# A nanobody against bacterial methylenetetrahydrofolate reductase

An arginine on a helix of bacterial methylenetetrahydrofolate reductase, an enzyme of folate metabolism, offered the starting nanobody two kinds of recognition at once: its side chain lay against a framework phenylalanine while its charge paired with an aspartate. All structures and binding effects described here were computed, and only experiment could confirm them.

Target sequence: MAAGADFVTTQLFLDNEDYFRFVDRARAAGVTVPILPGIMPVLSLKQARNFCGFCKARIPDALVRELEACGPDEEAQRKVGVSWAVRQAKGLVARGAPGYHVYILNKAESAVELFAALRA

Starting nanobody: QVQLVESGGGLVQAGGSLRLSCAASGRISSDDAMGWFRQAPGKEREFVAVVLLFYGSTDYAHSVKGRFTISRDNAKNTVYLQMNSLKPEDTAVYYCAVYRYLPYGGVRYYWGQGTQVTVSS

Folding the sequences together gives this model.
Amino acid sequence: MAAGADFVTTQLFLDNEDYFRFVDRARAAGVTVPILPGIMPVLSLKQARNFCGFCKARIPDALVRELEACGPDEEAQRKVGVSWAVRQAKGLVARGAPGYHVYILNKAESAVELFAALRA
Amino acid sequence: QVQLVESGGGLVQAGGSLRLSCAASGRISSDDAMGWFRQAPGKEREFVAVVLLFYGSTDYAHSVKGRFTISRDNAKNTVYLQMNSLKPEDTAVYYCAVYRYLPYGGVRYYWGQGTQVTVSS
Repeated sequence: MAAGADFVTTQLFLDNEDYFRFVDRARAAGVTVPILPGIMPVLSLKQARNFCGFCKARIPDALVRELEACGPDEEAQRKVGVSWAVRQAKGLVARGAPGYHVYILNKAESAVELFAALRA
Repeated sequence: QVQLVESGGGLVQAGGSLRLSCAASGRISSDDAMGWFRQAPGKEREFVAVVLLFYGSTDYAHSVKGRFTISRDNAKNTVYLQMNSLKPEDTAVYYCAVYRYLPYGGVRYYWGQGTQVTVSS
């Protein structure tokens, strides 16, 4: 680790395995600073596809299935998005990520619920 | 504050199976996770498997995925590691852990004493 506190943050990852594979590749290429994964509670499957297309993040099949199970219920989809982000964040730390960075794009309620769940 | 007792380790031939158990006592929150790490001689302790207690979600190190399964007994704060298709490289001391999540992304670990798993060829 270089002197001083240097970090990099990643683009959004919705699958923790993609983050850890990215870290392995970064370390092999000589990156030595902490690499903070980016996460975001998605609002819906539609929003996830739109944003993930822009940032080239893969949407895990399990997340797609959970969102589809909600049907057109936008609030149910939002709750799934929050729950998925909580599960992601706890899993990242459990597997040794140094922490995570939360992207807050467009829904304060989801961000508040996410932070409340992670604080508990 | 938290006490962990592992059991189930031993000697097994390659291709065999073992089941590890970890009983936790003391203060365990539904917000905690429980899991397993291992340390082979001369190597750093490495992550093996985790279960989030509230959500039931599990995750695994890539090297054990498909061969190991973590499970829990919700009533007893006990987790199990079913280890199938064991290989000599799985030889290590296996440690049970409780992950106490802290505000802002930190984790405090509580560790067991470890149980030896030896896989002979």

Residues are numbered sequentially along each chain, not by an antibody scheme. The arginine was target Arg95, and its partners were binder Phe47 and Asp59. From the binder's CDR2 loop, Val50, Leu52 and Tyr55 covered a helical stretch bearing target Val86, Arg87, Lys90 and Ala94. From CDR3, Tyr99, Tyr101 and Val107 met target Lys90, Val93 and Ala94. Each design was made from, and compared with, the best so far, called the template.

## 1. Y55N and S57D

Predicted affinity following Y55N and S57D, both in CDR2, turned out lower. Binder Tyr55 had rested on target Val86 and Arg87, while Ser57 only grazed that arginine. The variant could not be placed reliably on the target. Loss of the ring was a plausible cause, but this design could not separate the two changes.

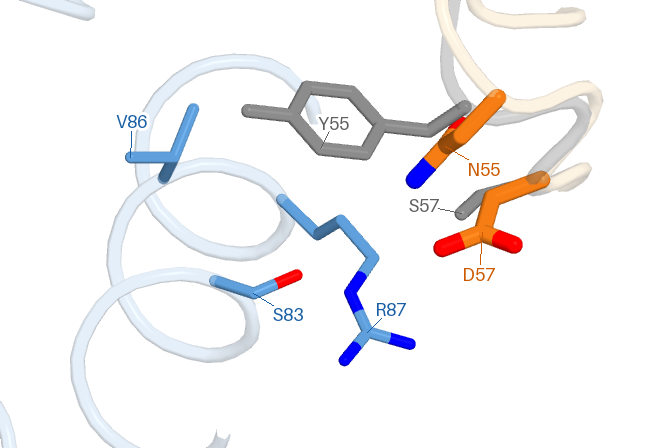
Y55N and S57D overlaid on the template's pose, with old side chains gray, new ones orange, and target Ser83, Val86 and Arg87 blue. Throughout, dashed lines are the polar contacts of just the one model drawn; the text goes by what most predictions agree on, which may be fewer bonds.

## 2. Y55S

Y55S was likely a setback. With serine in place of the tyrosine, no dependable binding mode emerged. Serine keeps a hydroxyl but lacks the broad ring that covered target Val86 and Arg87, which suggested that the ring was the useful part.

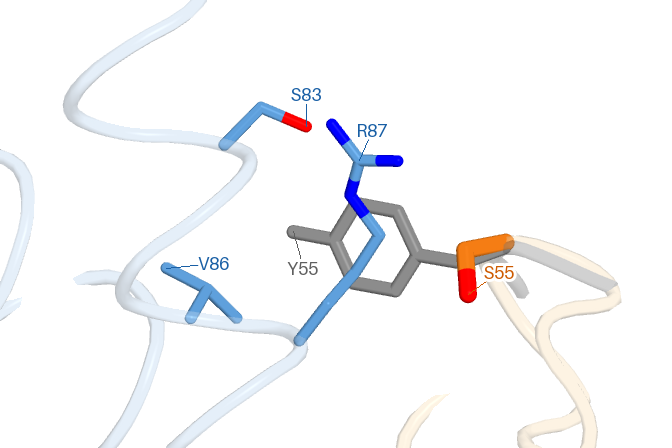
Y55S overlaid on the template's pose, beside target Ser83, Val86 and Arg87.

## 3. Y55N and Y99K

In the Y55N and Y99K variant, modelled recognition of the target was poorer. The binder gave up both its CDR2 ring on target Val86 and Arg87 and its CDR3 ring on Ala94, and its position became uncertain. A lysine may have been ill suited to a nonpolar spot amid basic residues, though its own effect was not isolated.

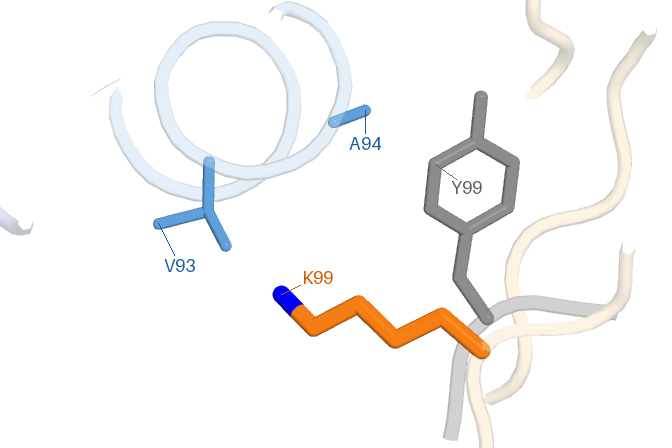
Y99K overlaid on the template's pose, near target Val93 and Ala94.

## 4. Y55R and Y99R

Computed affinity following Y55R and Y99R came out lower, and no convincing complex was found. Arginines replaced the same rings, adding positive charge opposite a helix that already carried target Arg87, Lys90 and Arg95. Repulsion may have compounded the loss of aromatic packing.

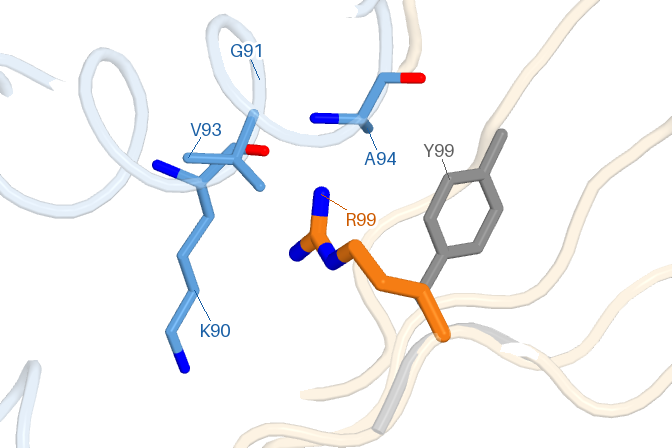
Y99R overlaid on the template's pose, with target Lys90, Gly91, Val93 and Ala94.

## 5. S57D

S57D alone was likely an improvement. Where the CDR2 serine had hardly reached target Arg87, the aspartate lay against it and formed a salt bridge. Complementary charge probably explained the gain, and the result pointed to Y55N as the harmful change in the first design. S57D entered the template.

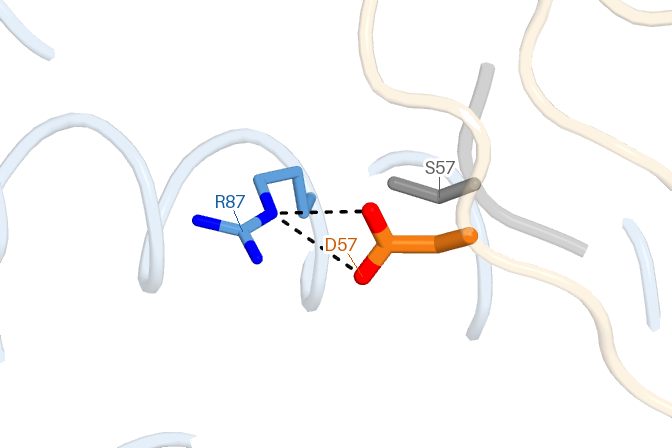
S57D beside target Arg87.

## 6. D31I

In the D31I variant, predicted recognition was poorer. Binder Asp31, in CDR1, had made a hydrogen bond through its backbone to target Lys90. Isoleucine kept no lasting contact, and new packing between binder Tyr55 and that lysine did not compensate. Since isoleucine has the same backbone groups, it may have shifted the loop, or the binder may have missed a negative charge near a basic surface.

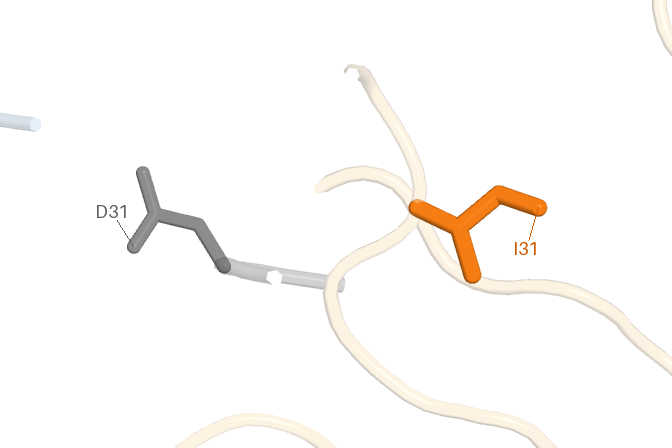
D31I, with the template overlaid on the new pose and no target residue near enough to draw.

## 7. Y55E and P103F

Predicted affinity following Y55E and P103F turned out much lower. Binder Tyr55 had covered target Val86 and Arg87, whereas Pro103 in CDR3 had only brushed target Arg119. The variant had no reliable placement. An acid near Arg87 apparently could not stand in for the ring, although the bulky phenylalanine may have shared the blame.

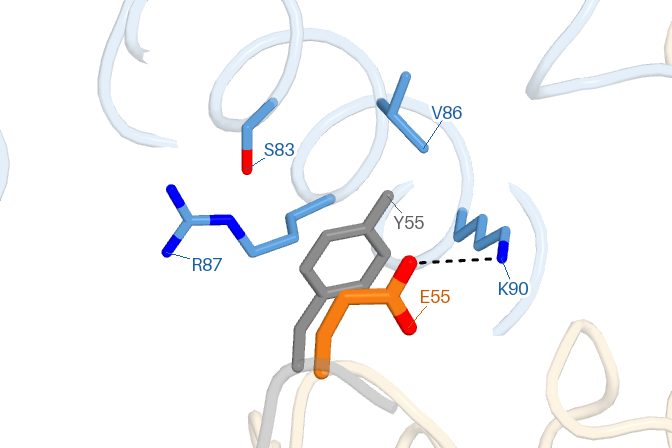
Y55E with target Ser83, Val86, Arg87 and Lys90.

## 8. Y101F

Y101F, in CDR3, was predicted to be an improvement. Removing the hydroxyl cost a hydrogen bond to the backbone of target Lys90, but the ring stayed against Lys90 and Val93, and binder Pro103 now settled on target Arg119. The hydrogen bond seemed dispensable, as can happen when a bond merely replaces one to water. Whether the new proline contact caused the gain was unclear. Y101F joined S57D in the template.

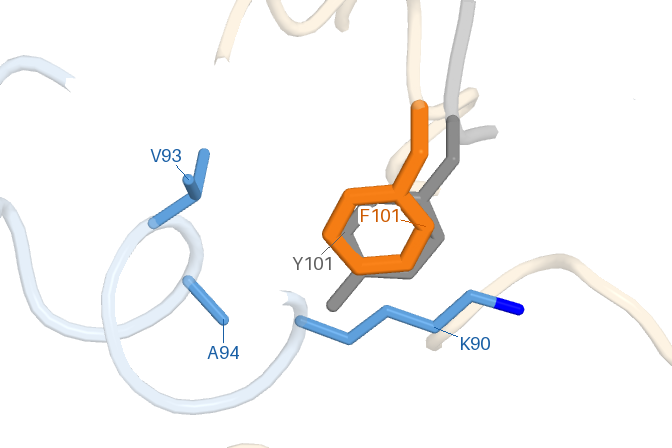
Y101F with target Lys90, Val93 and Ala94.

## 9. Y55Q

In the Y55Q variant, computed recognition was far poorer, and the binder found no well-defined position. Glutamine reaches farther than serine or asparagine, but it is flexible and polar. This single change strengthened the inference that target Val86 and Arg87 called for a broad, flat partner.

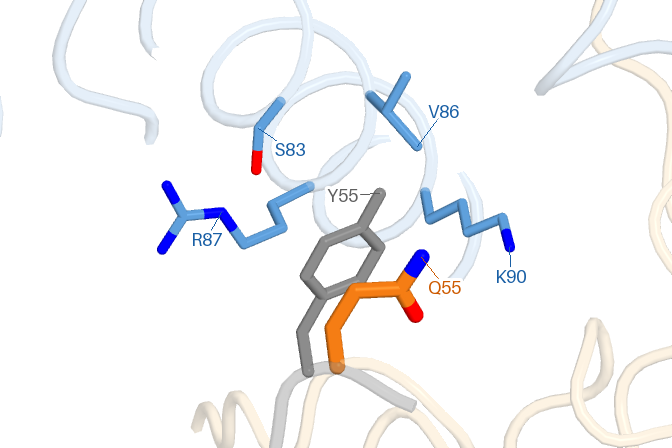
Y55Q with target Ser83, Val86, Arg87 and Lys90.

## 10. Y99V and P103G

Predicted affinity following Y99V and P103G, both in CDR3, turned out higher. Valine still touched target Ala94 but lacked the hydrogen bond that Tyr99 made to its backbone in the template. Glycine only skimmed target Leu118 and Arg119, giving up the proline's firmer contact with the arginine.

The effects spread across the interface. The backbone of binder Tyr60 gained a hydrogen bond to target Arg95, binder Phe101 reached target Ala94, and binder Tyr109 bonded to that alanine's backbone. Meanwhile binder Asp31 and Val50 lost their respective contacts with target Lys90 and Ala94. A smaller side chain and a more flexible loop may have let the binder reseat, but neither change could be credited alone. Both were carried forward.

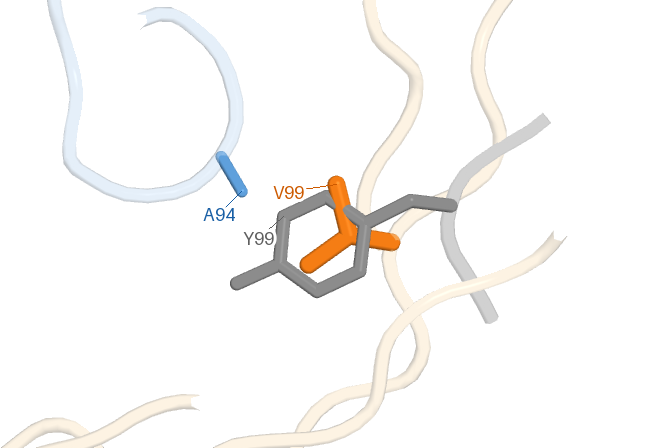
Y99V beside target Ala94.

## 11. V99L

V99L was likely a wash. Leucine met target Ala94 as valine had. The contacts of binder Asp31 and Val50 returned and binder Phe47 reached the alanine, while the contacts just gained by binder Tyr60, Phe101 and Tyr109 disappeared. The two arrangements appeared roughly equivalent, and the template kept valine.

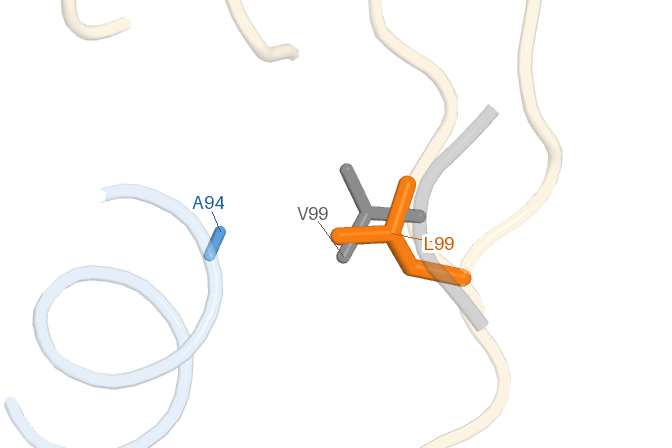
V99L beside target Ala94.

## 12. L52A

In the L52A variant, modelled recognition was far poorer. Binder Leu52, in CDR2, had nestled against target Arg87 and Lys90, and with alanine no credible complex formed. Arginine and lysine carry their charges on hydrocarbon stems that make good partners for leucine. A methyl group was probably too short to reach them.

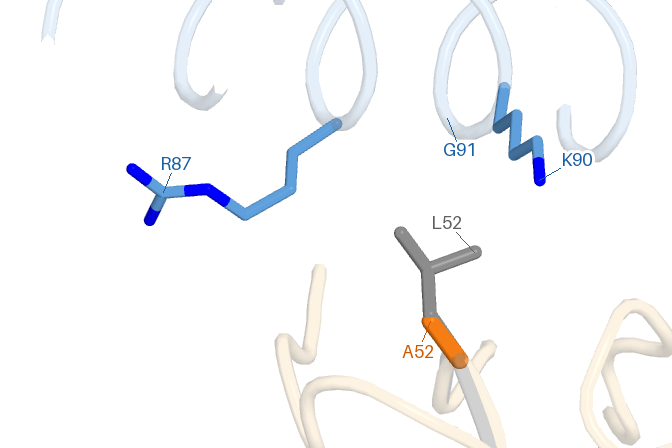
L52A overlaid on the template's pose, with target Arg87, Lys90 and Gly91.

## 13. Y104H

Expected affinity following Y104H was essentially unchanged. Tyrosine and histidine at this CDR3 position each made only glancing contact with Tyr100 in a target loop, so there was presumably little to lose or gain. The template stayed as it was.

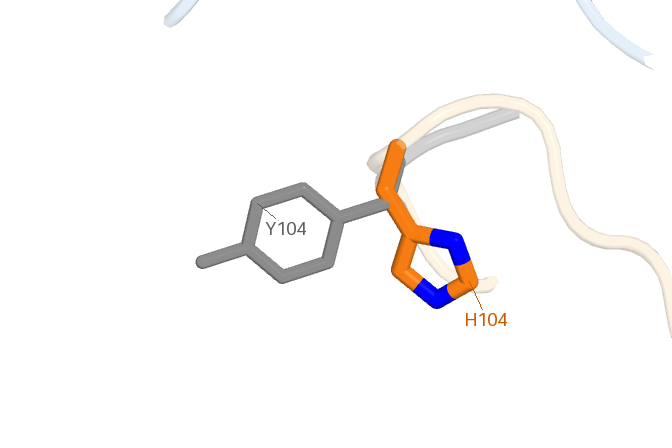
Y104H, with no target residue near enough to draw.

## 14. F101Y

F101Y was likely neutral. The restored hydroxyl again bonded to the backbone of target Lys90, and the ring remained on Lys90 and Val93 while losing Ala94. Phenylalanine's earlier advantage thus seemed to depend on the surrounding loop, which had since changed. The template retained Phe101.

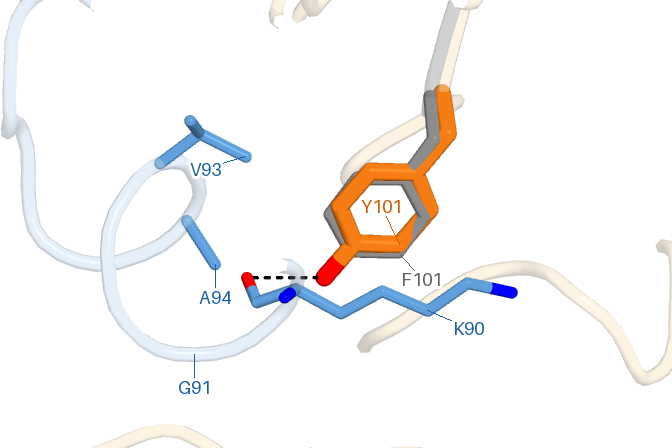
F101Y with target Lys90, Gly91, Val93 and Ala94.

## 15. Y55W

In the Y55W variant, predicted recognition was intact. Tryptophan lay against target Arg87, though it no longer engaged Val86. Every nonaromatic replacement at this position had belonged to a poorer design, so a ring against the arginine appeared to be the main requirement. The larger ring brought no clear benefit, and binder Tyr55 stayed.

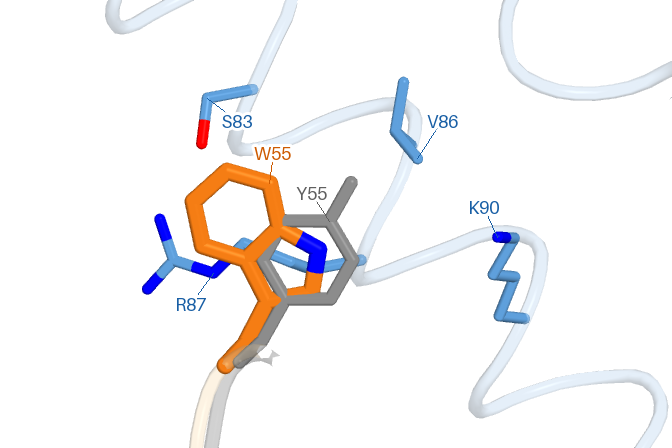
Y55W with target Ser83, Val86, Arg87 and Lys90.

## 16. G105P

Computed affinity following G105P turned out lower. Binder Gly105, in CDR3, had lightly touched target Val93, Pro98, Gly99 and Tyr100. Proline kept all but the last, while binder Tyr104 moved against target Tyr100 and bonded to its backbone. These contacts did not explain the decline. Proline may have restricted a backbone shape that glycine allowed.

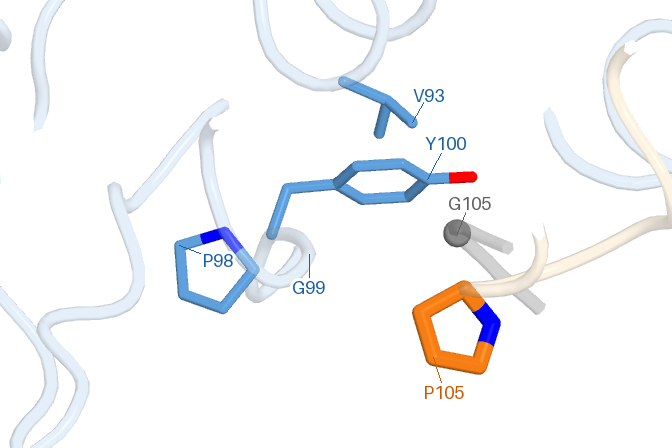
G105P with target Val93, Pro98, Gly99 and Tyr100.

## 17. D57Y and G105I

D57Y with G105I was likely a setback. Binder Tyr57 stayed against target Arg87 and formed a hydrogen bond to target Asn16, but the salt bridge was gone. Binder Ile105 pressed on target Gly99 and Tyr100, which glycine had only grazed. Elsewhere, binder Tyr55 reached target Lys90, binder Tyr104 met target Phe115 and bonded through its backbone to target Tyr100, and binder Asp59 lost its packing against target Arg95.

The added contacts may have been outweighed by the lost charge pair, by strain from replacing glycine, or by both. Neither change was kept.

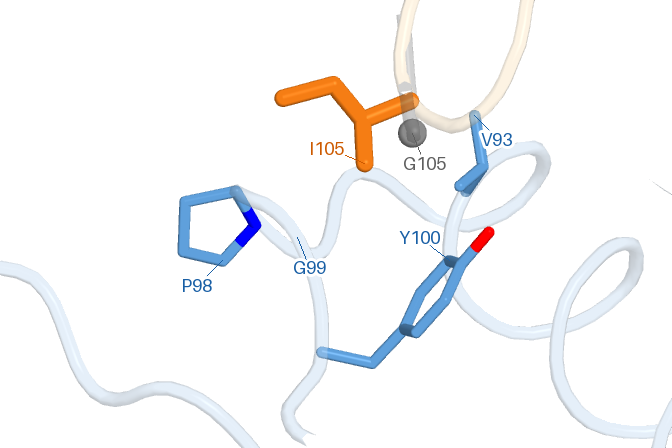
G105I with target Val93, Pro98, Gly99 and Tyr100.

## What the target asked of a binder

The best design was the tenth, which carried S57D, Y99V, Y101F and P103G. It was predicted to bind far better than the starting nanobody, and its interface was modelled with confidence.

Final nanobody: QVQLVESGGGLVQAGGSLRLSCAASGRISSDDAMGWFRQAPGKEREFVAVVLLFYGDTDYAHSVKGRFTISRDNAKNTVYLQMNSLKPEDTAVYYCAVVRFLGYGGVRYYWGQGTQVTVSS

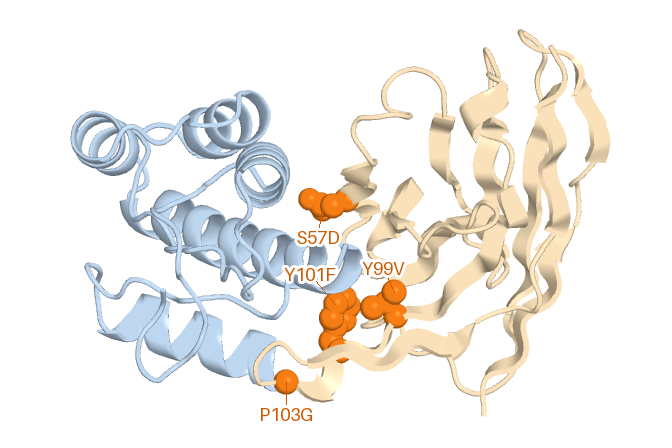
The final complex, with the target pale blue, the binder pale orange and the side chains that differ from the start as orange spheres.

The predictions favored a binder that treated the target's basic residues as both charges and packing surfaces. Around target Val86, Arg87 and Lys90, this meant leucine's nonpolar bulk at binder position 52, tyrosine or tryptophan at 55, and aspartate at 57. Target Arg95 was held by binder Phe47, Asp59 and the backbone of Tyr60, while binder His62 rested on target Arg21. Those binder positions were never varied, so their worth remained untested, as did any cost of binder Asp59 lying near the like charge of target Glu17.

Over target Val93 and Ala94, the favored binder offered valine or leucine at position 99 and phenylalanine or tyrosine at 101, supported by packing from Val107 and hydrogen bonding from Tyr109 to the target backbone. Glycine at binder position 103 was favored together with Val99, position 104 accepted tyrosine or histidine, and 105 was best left as glycine.

The predictions weighed against removing the ring at binder position 55, shortening Leu52, replacing Asp31 with isoleucine, placing proline at 105, or exchanging Asp57 and Gly105 together for bulkier residues. Above all, they favored keeping the helix covered and its arginines paired with acids over collecting extra contacts at the rim.